# A nanobody against a Schistocerca farnesol dehydrogenase-like protein

## The starting design and how it sits

The starting design is a 120-residue nanobody (VHH) directed at a farnesol dehydrogenase-like protein from Schistocerca. Nothing here is measured in the lab: the structures are predicted, and each effect is judged from the computed interface.

Target sequence: MDRWRGRVAVVTGASAGIGAAVVRALLRHGVTVVGMARRPDRVQELAKDAGGGRLHALKGDVSQEGDVVAAFQWVRQHLGAVHILVNNAGIYSEASLTEATEEDMRRVVEVNLLGLSLCTREAVRLMLDHGVHDGHIVHIGSALAQRLPETSEGALSVATKHGVRCLAEGLRRDLAGRGARTRVTVISPGLVLTDVFHDFKVLTREAVLSRPHLRPEDVADALLYALSTPPHVQVNELVVEAVAQGSQPQTQL

Starting nanobody: QVQLQESGGGLVQAGGSLRLSCAASGSIYRIYTMGWYRQAPGKQRELVAAIDDDGDIDYANSVKGRFTISRDNAANTVYLQMNSLKPEDTAVYYCNVFALLPDGFTEYYWGQGTQVTVSS

In silico complex, binder last:
Amino acid sequence: MDRWRGRVAVVTGASAGIGAAVVRALLRHGVTVVGMARRPDRVQELAKDAGGGRLHALKGDVSQEGDVVAAFQWVRQHLGAVHILVNNAGIYSEASLTEATEEDMRRVVEVNLLGLSLCTREAVRLMLDHGVHDGHIVHIGSALAQRLPETSEGALSVATKHGVRCLAEGLRRDLAGRGARTRVTVISPGLVLTDVFHDFKVLTREAVLSRPHLRPEDVADALLYALSTPPHVQVNELVVEAVAQGSQPQTQL
Amino acid sequence: QVQLQESGGGLVQAGGSLRLSCAASGSIYRIYTMGWYRQAPGKQRELVAAIDDDGDIDYANSVKGRFTISRDNAANTVYLQMNSLKPEDTAVYYCNVFALLPDGFTEYYWGQGTQVTVSS
Repeated sequence: MDRWRGRVAVVTGASAGIGAAVVRALLRHGVTVVGMARRPDRVQELAKDAGGGRLHALKGDVSQEGDVVAAFQWVRQHLGAVHILVNNAGIYSEASLTEATEEDMRRVVEVNLLGLSLCTREAVRLMLDHGVHDGHIVHIGSALAQRLPETSEGALSVATKHGVRCLAEGLRRDLAGRGARTRVTVISPGLVLTDVFHDFKVLTREAVLSRPHLRPEDVADALLYALSTPPHVQVNELVVEAVAQGSQPQTQL
Repeated sequence: QVQLQESGGGLVQAGGSLRLSCAASGSIYRIYTMGWYRQAPGKQRELVAAIDDDGDIDYANSVKGRFTISRDNAANTVYLQMNSLKPEDTAVYYCNVFALLPDGFTEYYWGQGTQVTVSS
């Protein structure tokens, strides 16, 4: 991690869960972190544990191109470059494809795929414009994207997580073609105990608590490992699950 | 830095109305959230209402249906319309602003408070 001290990271979905744990972990290693979320007040609260790092709380919805462009223009103006991007913003809908509303379908695709793509585009543009050729882009995927769905629930959400793996490989090839050494990692967690399950009807918070599960900090530790590898080593994908979780894989984002 | 100017407090009979206002001035990049907190004697400060720069609003359960928060982004001003006031609403009301400053840091700012007294 030492080579990342004082470098600039953008973390999307930074206000809670995996995003908040990633922000804390990066701050403790002396990284300057831009936490992007719809609730910048929740991001600000993470500053109390900043250690040697610095935190900037930016409000934005990753599905809105104007918000994404404005956030990366802010980074350019105030911090210069970006070195690390963590695409963590994501949502999950439990609805089956035949029961999902168009609104739910659009929202899932707009956050999980469009938002990730917009943030990646702007981060890469900013890296190249500032001569950053050794950055690191991390996508938070899902262990559910390692196999086809076993139930009818959440199929569109799972499909977007398969799409994230596809986009990561396309990005690796694009960066290599540009002569950039910026690395791309997908971190694919299993079931993680977060507040995302509050409104779920099938995979409730109580159901998650009764099953083998990860903490958000376990995912952040996997991210730190990938960032800590030597510059010539690319961790393409890291699948992380709780011990014995694999007997009951339902949904994770 | 940022200065908050509160107005509109005072004494009112139960069932009456008051309108609070708070204007923010100074060096500000973007105001994220404006709102009102209140503190009665011997009690903890509590949220009354907050409104963000997209117009999303949060009310305390005790004031829903009676109080209305609104915001003028051009004037950096927040308003609290307080209708059907009760003696239990008696408190010092504090304006609160959460803002992104030009130096890139976010900060909370508090007004000095305005007294609202509701007589029975």

Residues are numbered sequentially along each chain, not by an antibody scheme.

In CDR1, binder Y29 rests on target W74 and H78, while Y32 lies against target P40 and K59 and hydrogen-bonds to the backbone of A57 and K59. In CDR2, binder D52, D53 and D54 form salt bridges with that same lysine, although binder R30 brings a like charge close to it. In CDR3, F98 covers target P40, D41 and Q44, and the stretch from G104 to T106 meets target Q44, R54 and H56.

Each mutant is built on the best design so far, called the reference, and compared with it.

## Polar positions in CDR3 and CDR2

T106S, in CDR3, is predicted to impair binding. The threonine hydrogen-bonds to target Q44 through both backbone and side chain. Serine keeps the hydroxyl, yet the mutant has no reliable pose. The missing methyl group may help orient that hydroxyl or hold the backbone in an extended shape. T106 stays.

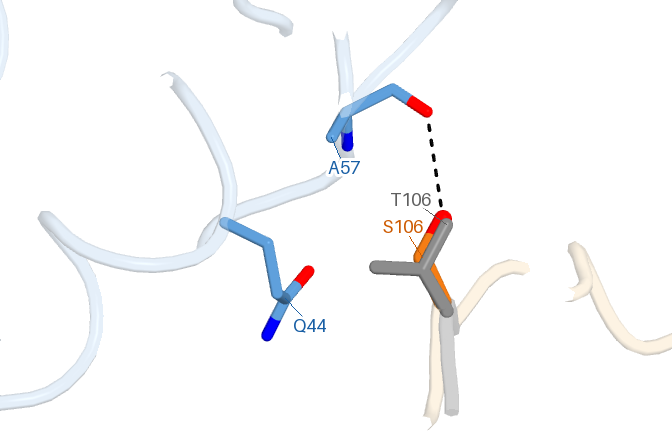
T106S with target Q44 and A57, showing the old side chain in gray, the new one in orange and the target's residues in blue. Dashes in these pictures mark polar contacts in a single prediction; the text counts only contacts that most of the models share.

With D52S, in CDR2, predicted affinity decreases sharply. The aspartate forms a salt bridge with target K59, which a neutral serine cannot do, and the model no longer places the nanobody with confidence. The neighboring D53 and D54 apparently cannot make up for the loss, so D52 is retained.

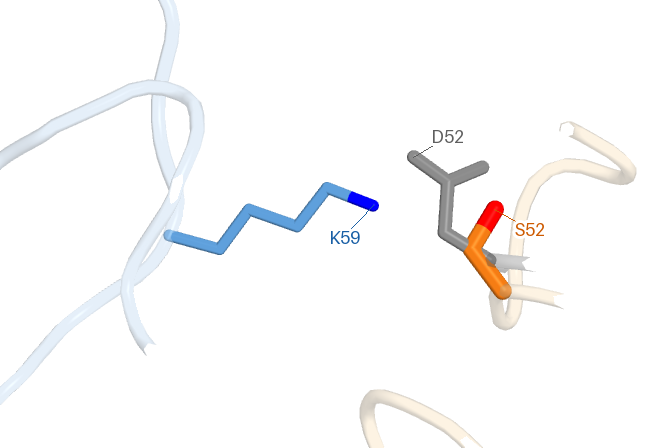
D52S with target K59.

D56G, further along CDR2, is computed to be unfavorable. Neither the aspartate nor the glycine touches the target consistently, so direct contacts do not explain the result. Glycine may loosen the loop, or the lost charge may matter at a distance. The reference is unchanged.

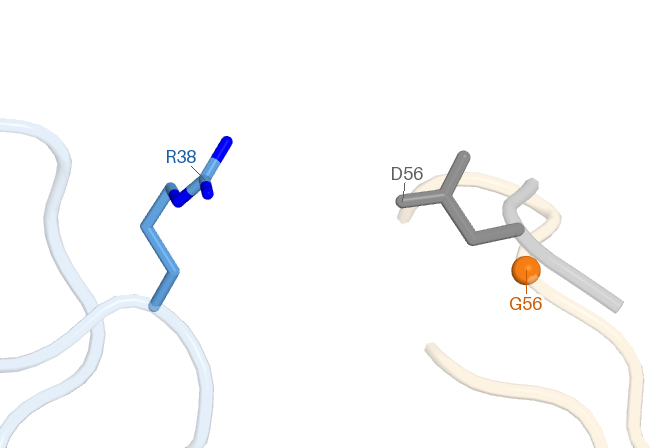
D56G with target R38.

## CDR1 and CDR3 along the target's helices and strand

Y29A, in CDR1, is predicted to be strongly deleterious. The tyrosine ring lies against target W74 and H78, and the mutant has no dependable pose. Alanine is probably too short to preserve that packing and offers nothing in exchange. The edit is dropped.

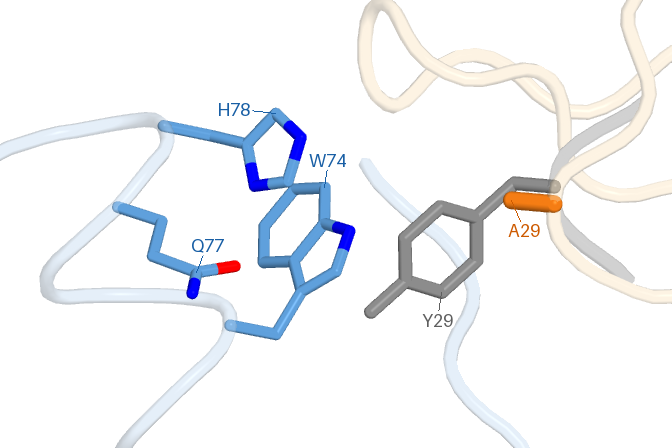
Y29A with target W74, Q77 and H78.

Together, the CDR3 edits L100H and F105L greatly decrease predicted affinity. L100 only grazes target A57, L58 and W74, whereas F105 packs against target R54 and H56. The pair puts a polar ring in a mostly nonpolar spot and removes a broad aromatic face. Either could account for the uncertain placement that follows, and neither is kept.

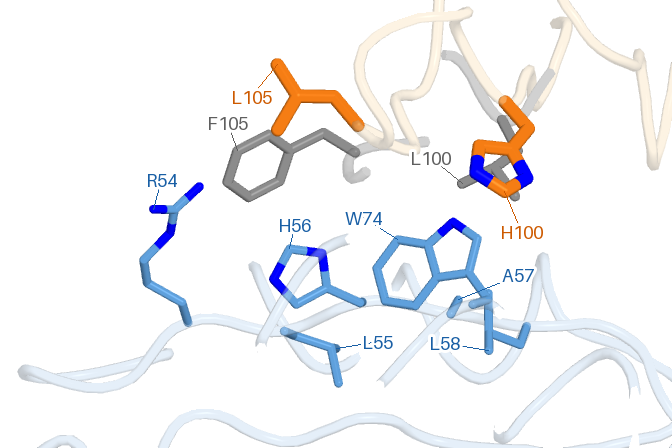
L100H and F105L with target R54, L55, H56, A57, L58 and W74.

Y108W, at the end of CDR3, is computed to be highly unfavorable. The tyrosine makes only glancing contact with target D41 and Q44, so there is little direct interaction to lose, yet the mutant has no trustworthy pose. A wide, rigid indole may fit poorly beside this polar part of the helix. The tyrosine remains in the reference.

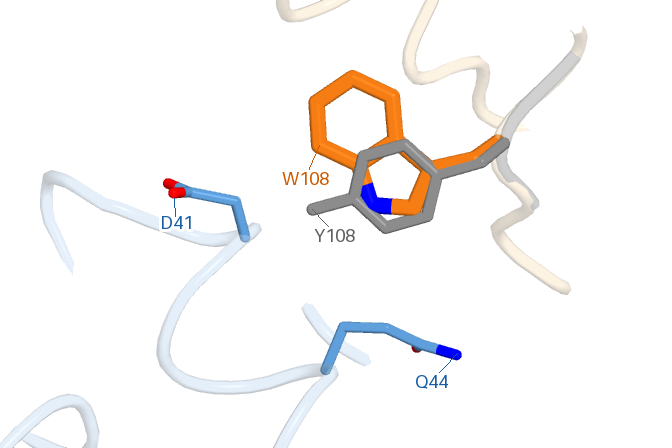
Y108W, laid onto the earlier design's pose, with target D41 and Q44.

G104P is predicted to impair binding severely. This CDR3 glycine makes a backbone hydrogen bond to target H56. Proline has no amide hydrogen and allows few backbone angles, so it plausibly disrupts the local loop shape. No convincing pose emerges, and G104 stays.

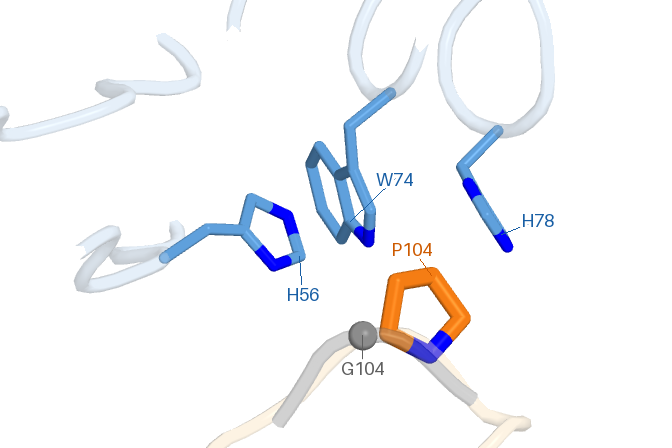
G104P with target H56, W74 and H78.

For T106F, the computed effect is strongly unfavorable. Phenylalanine removes the hydroxyl that bonds to target Q44 and adds considerable bulk, and the model cannot settle on a pose. Since serine also fares worse, the starting arrangement seems to suit threonine's combination of small size, branching and polarity. The edit is discarded.

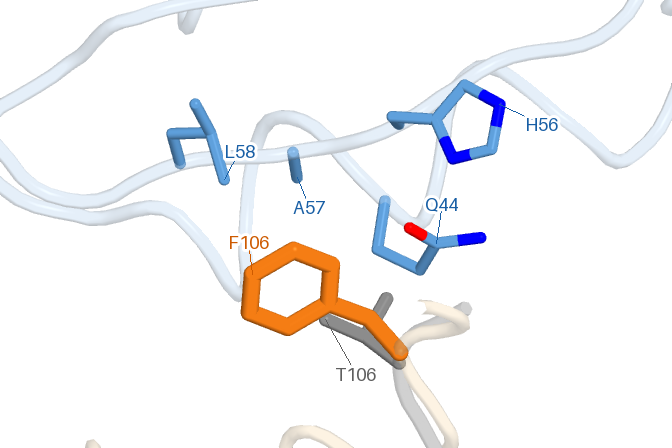
T106F with target Q44, H56, A57 and L58.

Combining F98Y and P102S in CDR3 is predicted to be very harmful. F98 sits on target P40, D41 and Q44, while P102 just brushes target H78. An added hydroxyl could crowd the phenylalanine's site, and losing proline could relax the loop. With no reliable pose and both edits present, the cause stays open. Neither is carried forward.

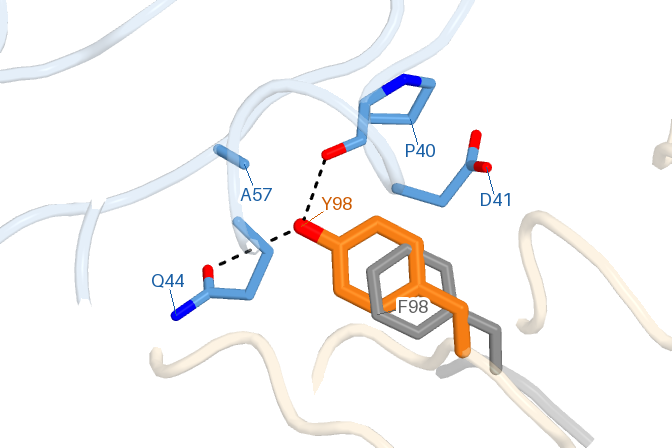
F98Y with target P40, D41, Q44 and A57.

## The charged face from target R39 to E45

With Y29Q in CDR1 and Y108H in CDR3, predicted affinity increases. Q29 has no consistent target contact, so the tyrosine's packing on W74 and H78 is gone. H108, however, packs against target D41 and Q44, which the tyrosine only skimmed, and hydrogen-bonds to the D41 backbone.

The nanobody also shifts. Binder T33 now packs against and hydrogen-bonds to target D41, and binder D52 lies against target R39. Binder Y32 gives up its hydrogen bonds to the backbone of target A57 and K59, and G104 loses its bond to target H56.

The gain cannot be assigned to either edit alone. Set beside Y29A, it suggests that the ring at position 29 matters in the starting pose but is dispensable once other contacts support a shifted one. This mutant becomes the reference, with both edits.

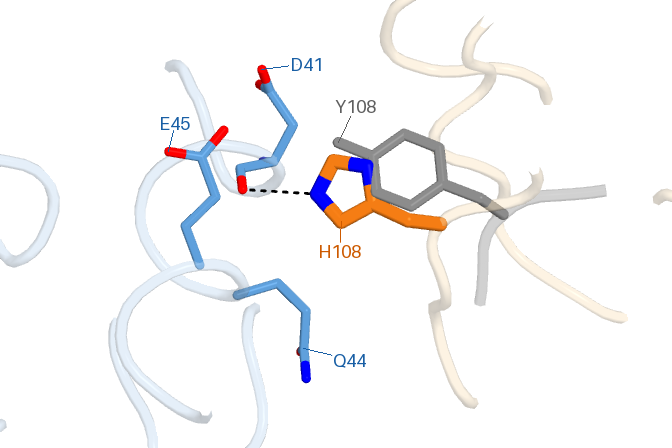
Y108H with target D41, Q44 and E45.

F98N brings a large decrease in predicted affinity. After the shift, F98 still covers target P40, D41 and Q44. Asparagine is smaller and polar, and the mutant cannot be placed with confidence. This single edit suggests that the patch needs a broad nonpolar face, even though D41 and Q44 have polar tips. F98 is retained.

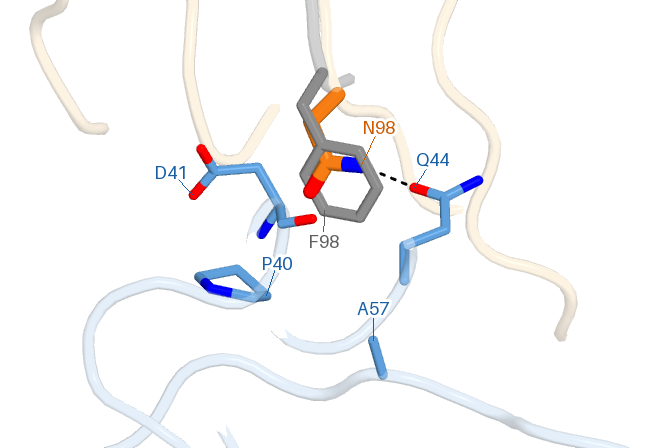
F98N with target P40, D41, Q44 and A57.

The pair F98T and G104K is predicted to be highly deleterious. Threonine cannot cover the target's P40, D41 and Q44 as the ring does. G104, whose backbone now bonds to target W74, gains a long charged side chain and loses flexibility. No dependable pose results. Both positions are sensitive to single edits, so either could be responsible, and the reference stands.

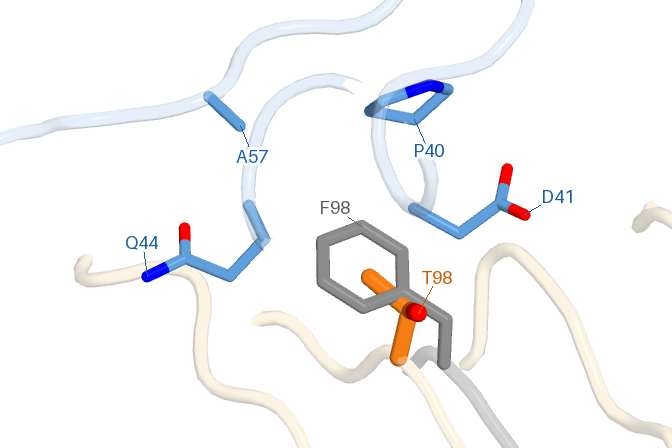
F98T with target P40, D41, Q44 and A57.

H108R is predicted to improve binding. Arginine keeps the hydrogen bond to the backbone of target D41 and trades the histidine's packing on D41 and Q44 for a salt bridge with target E45. Its reach and positive charge likely suit this acidic side of the helix. Given the result with tryptophan, flexibility and polarity seem more useful here than aromatic bulk. R108 enters the reference alongside Q29.

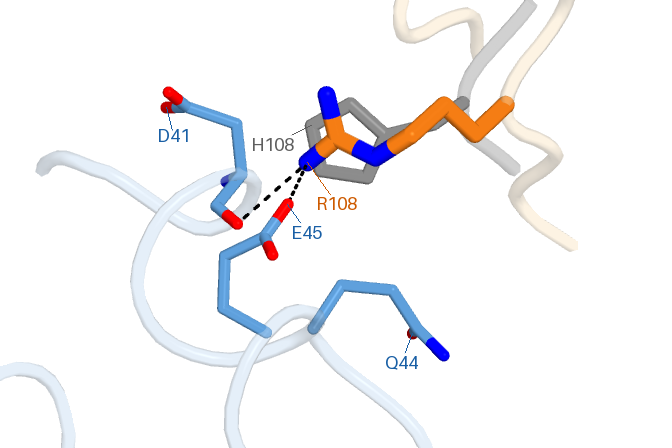
H108R with target D41, Q44 and E45.

T33R in CDR1 with D58N in CDR2 is computed to be very unfavorable. T33 packs against and hydrogen-bonds to target D41, and binder D58 forms salt bridges with target R39 and R42. Arginine could in principle pair with D41, but may be too long for a site that threonine already reaches. Asparagine removes the charge that attracts the target's arginines. The pose becomes uncertain, the two effects cannot be separated, and neither edit is kept.

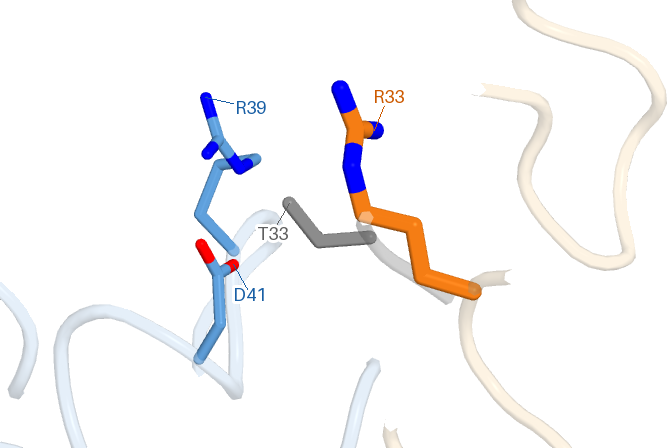
T33R with target R39 and D41.

## The resulting complex

The best design carries Y29Q and Y108R relative to the start. Its predicted binding is much improved, and its interface is modelled with confidence.

Final nanobody: QVQLQESGGGLVQAGGSLRLSCAASGSIQRIYTMGWYRQAPGKQRELVAAIDDDGDIDYANSVKGRFTISRDNAANTVYLQMNSLKPEDTAVYYCNVFALLPDGFTERYWGQGTQVTVSS

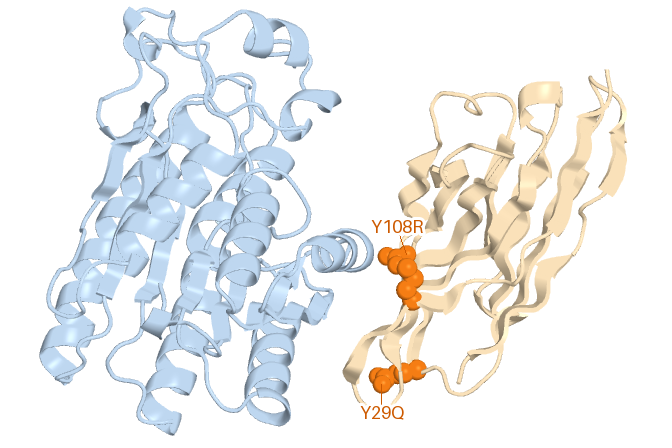
The whole final complex, with the target in pale blue, the binder in pale orange and the side chains that differ from the start as orange spheres.

## What this target wants from a binder

The predictions favor acidic CDR2 side chains facing the target's basic residues. In the final pose, binder D52, D56 and D58 pair with target R39, D58 also reaches R42, and D53 and D54 pair with K59. Even D56, which has no steady contact at the start, is better left in place than changed to glycine.

On the target helix, they favor phenylalanine at binder position 98 over P40, D41 and Q44, and a long, positive side chain at 108 reaching E45. Binder T33 supplies a small hydrogen-bonding partner for target D41, though it is never edited alone.

Elsewhere, binder Y32 packs on target P40 and K59, F105 on target H56, W74 and H78, and the G104 backbone bonds to W74. Position 29 needs no aromatic ring in the shifted pose, although alanine there is costly in the starting design.

The predictions argue against removing CDR2 charge, placing a small polar residue at 98, proline at 104 or tryptophan at 108. Serine and phenylalanine at 106 are also disfavored, with the caveat that both are tested only before the pose shifts.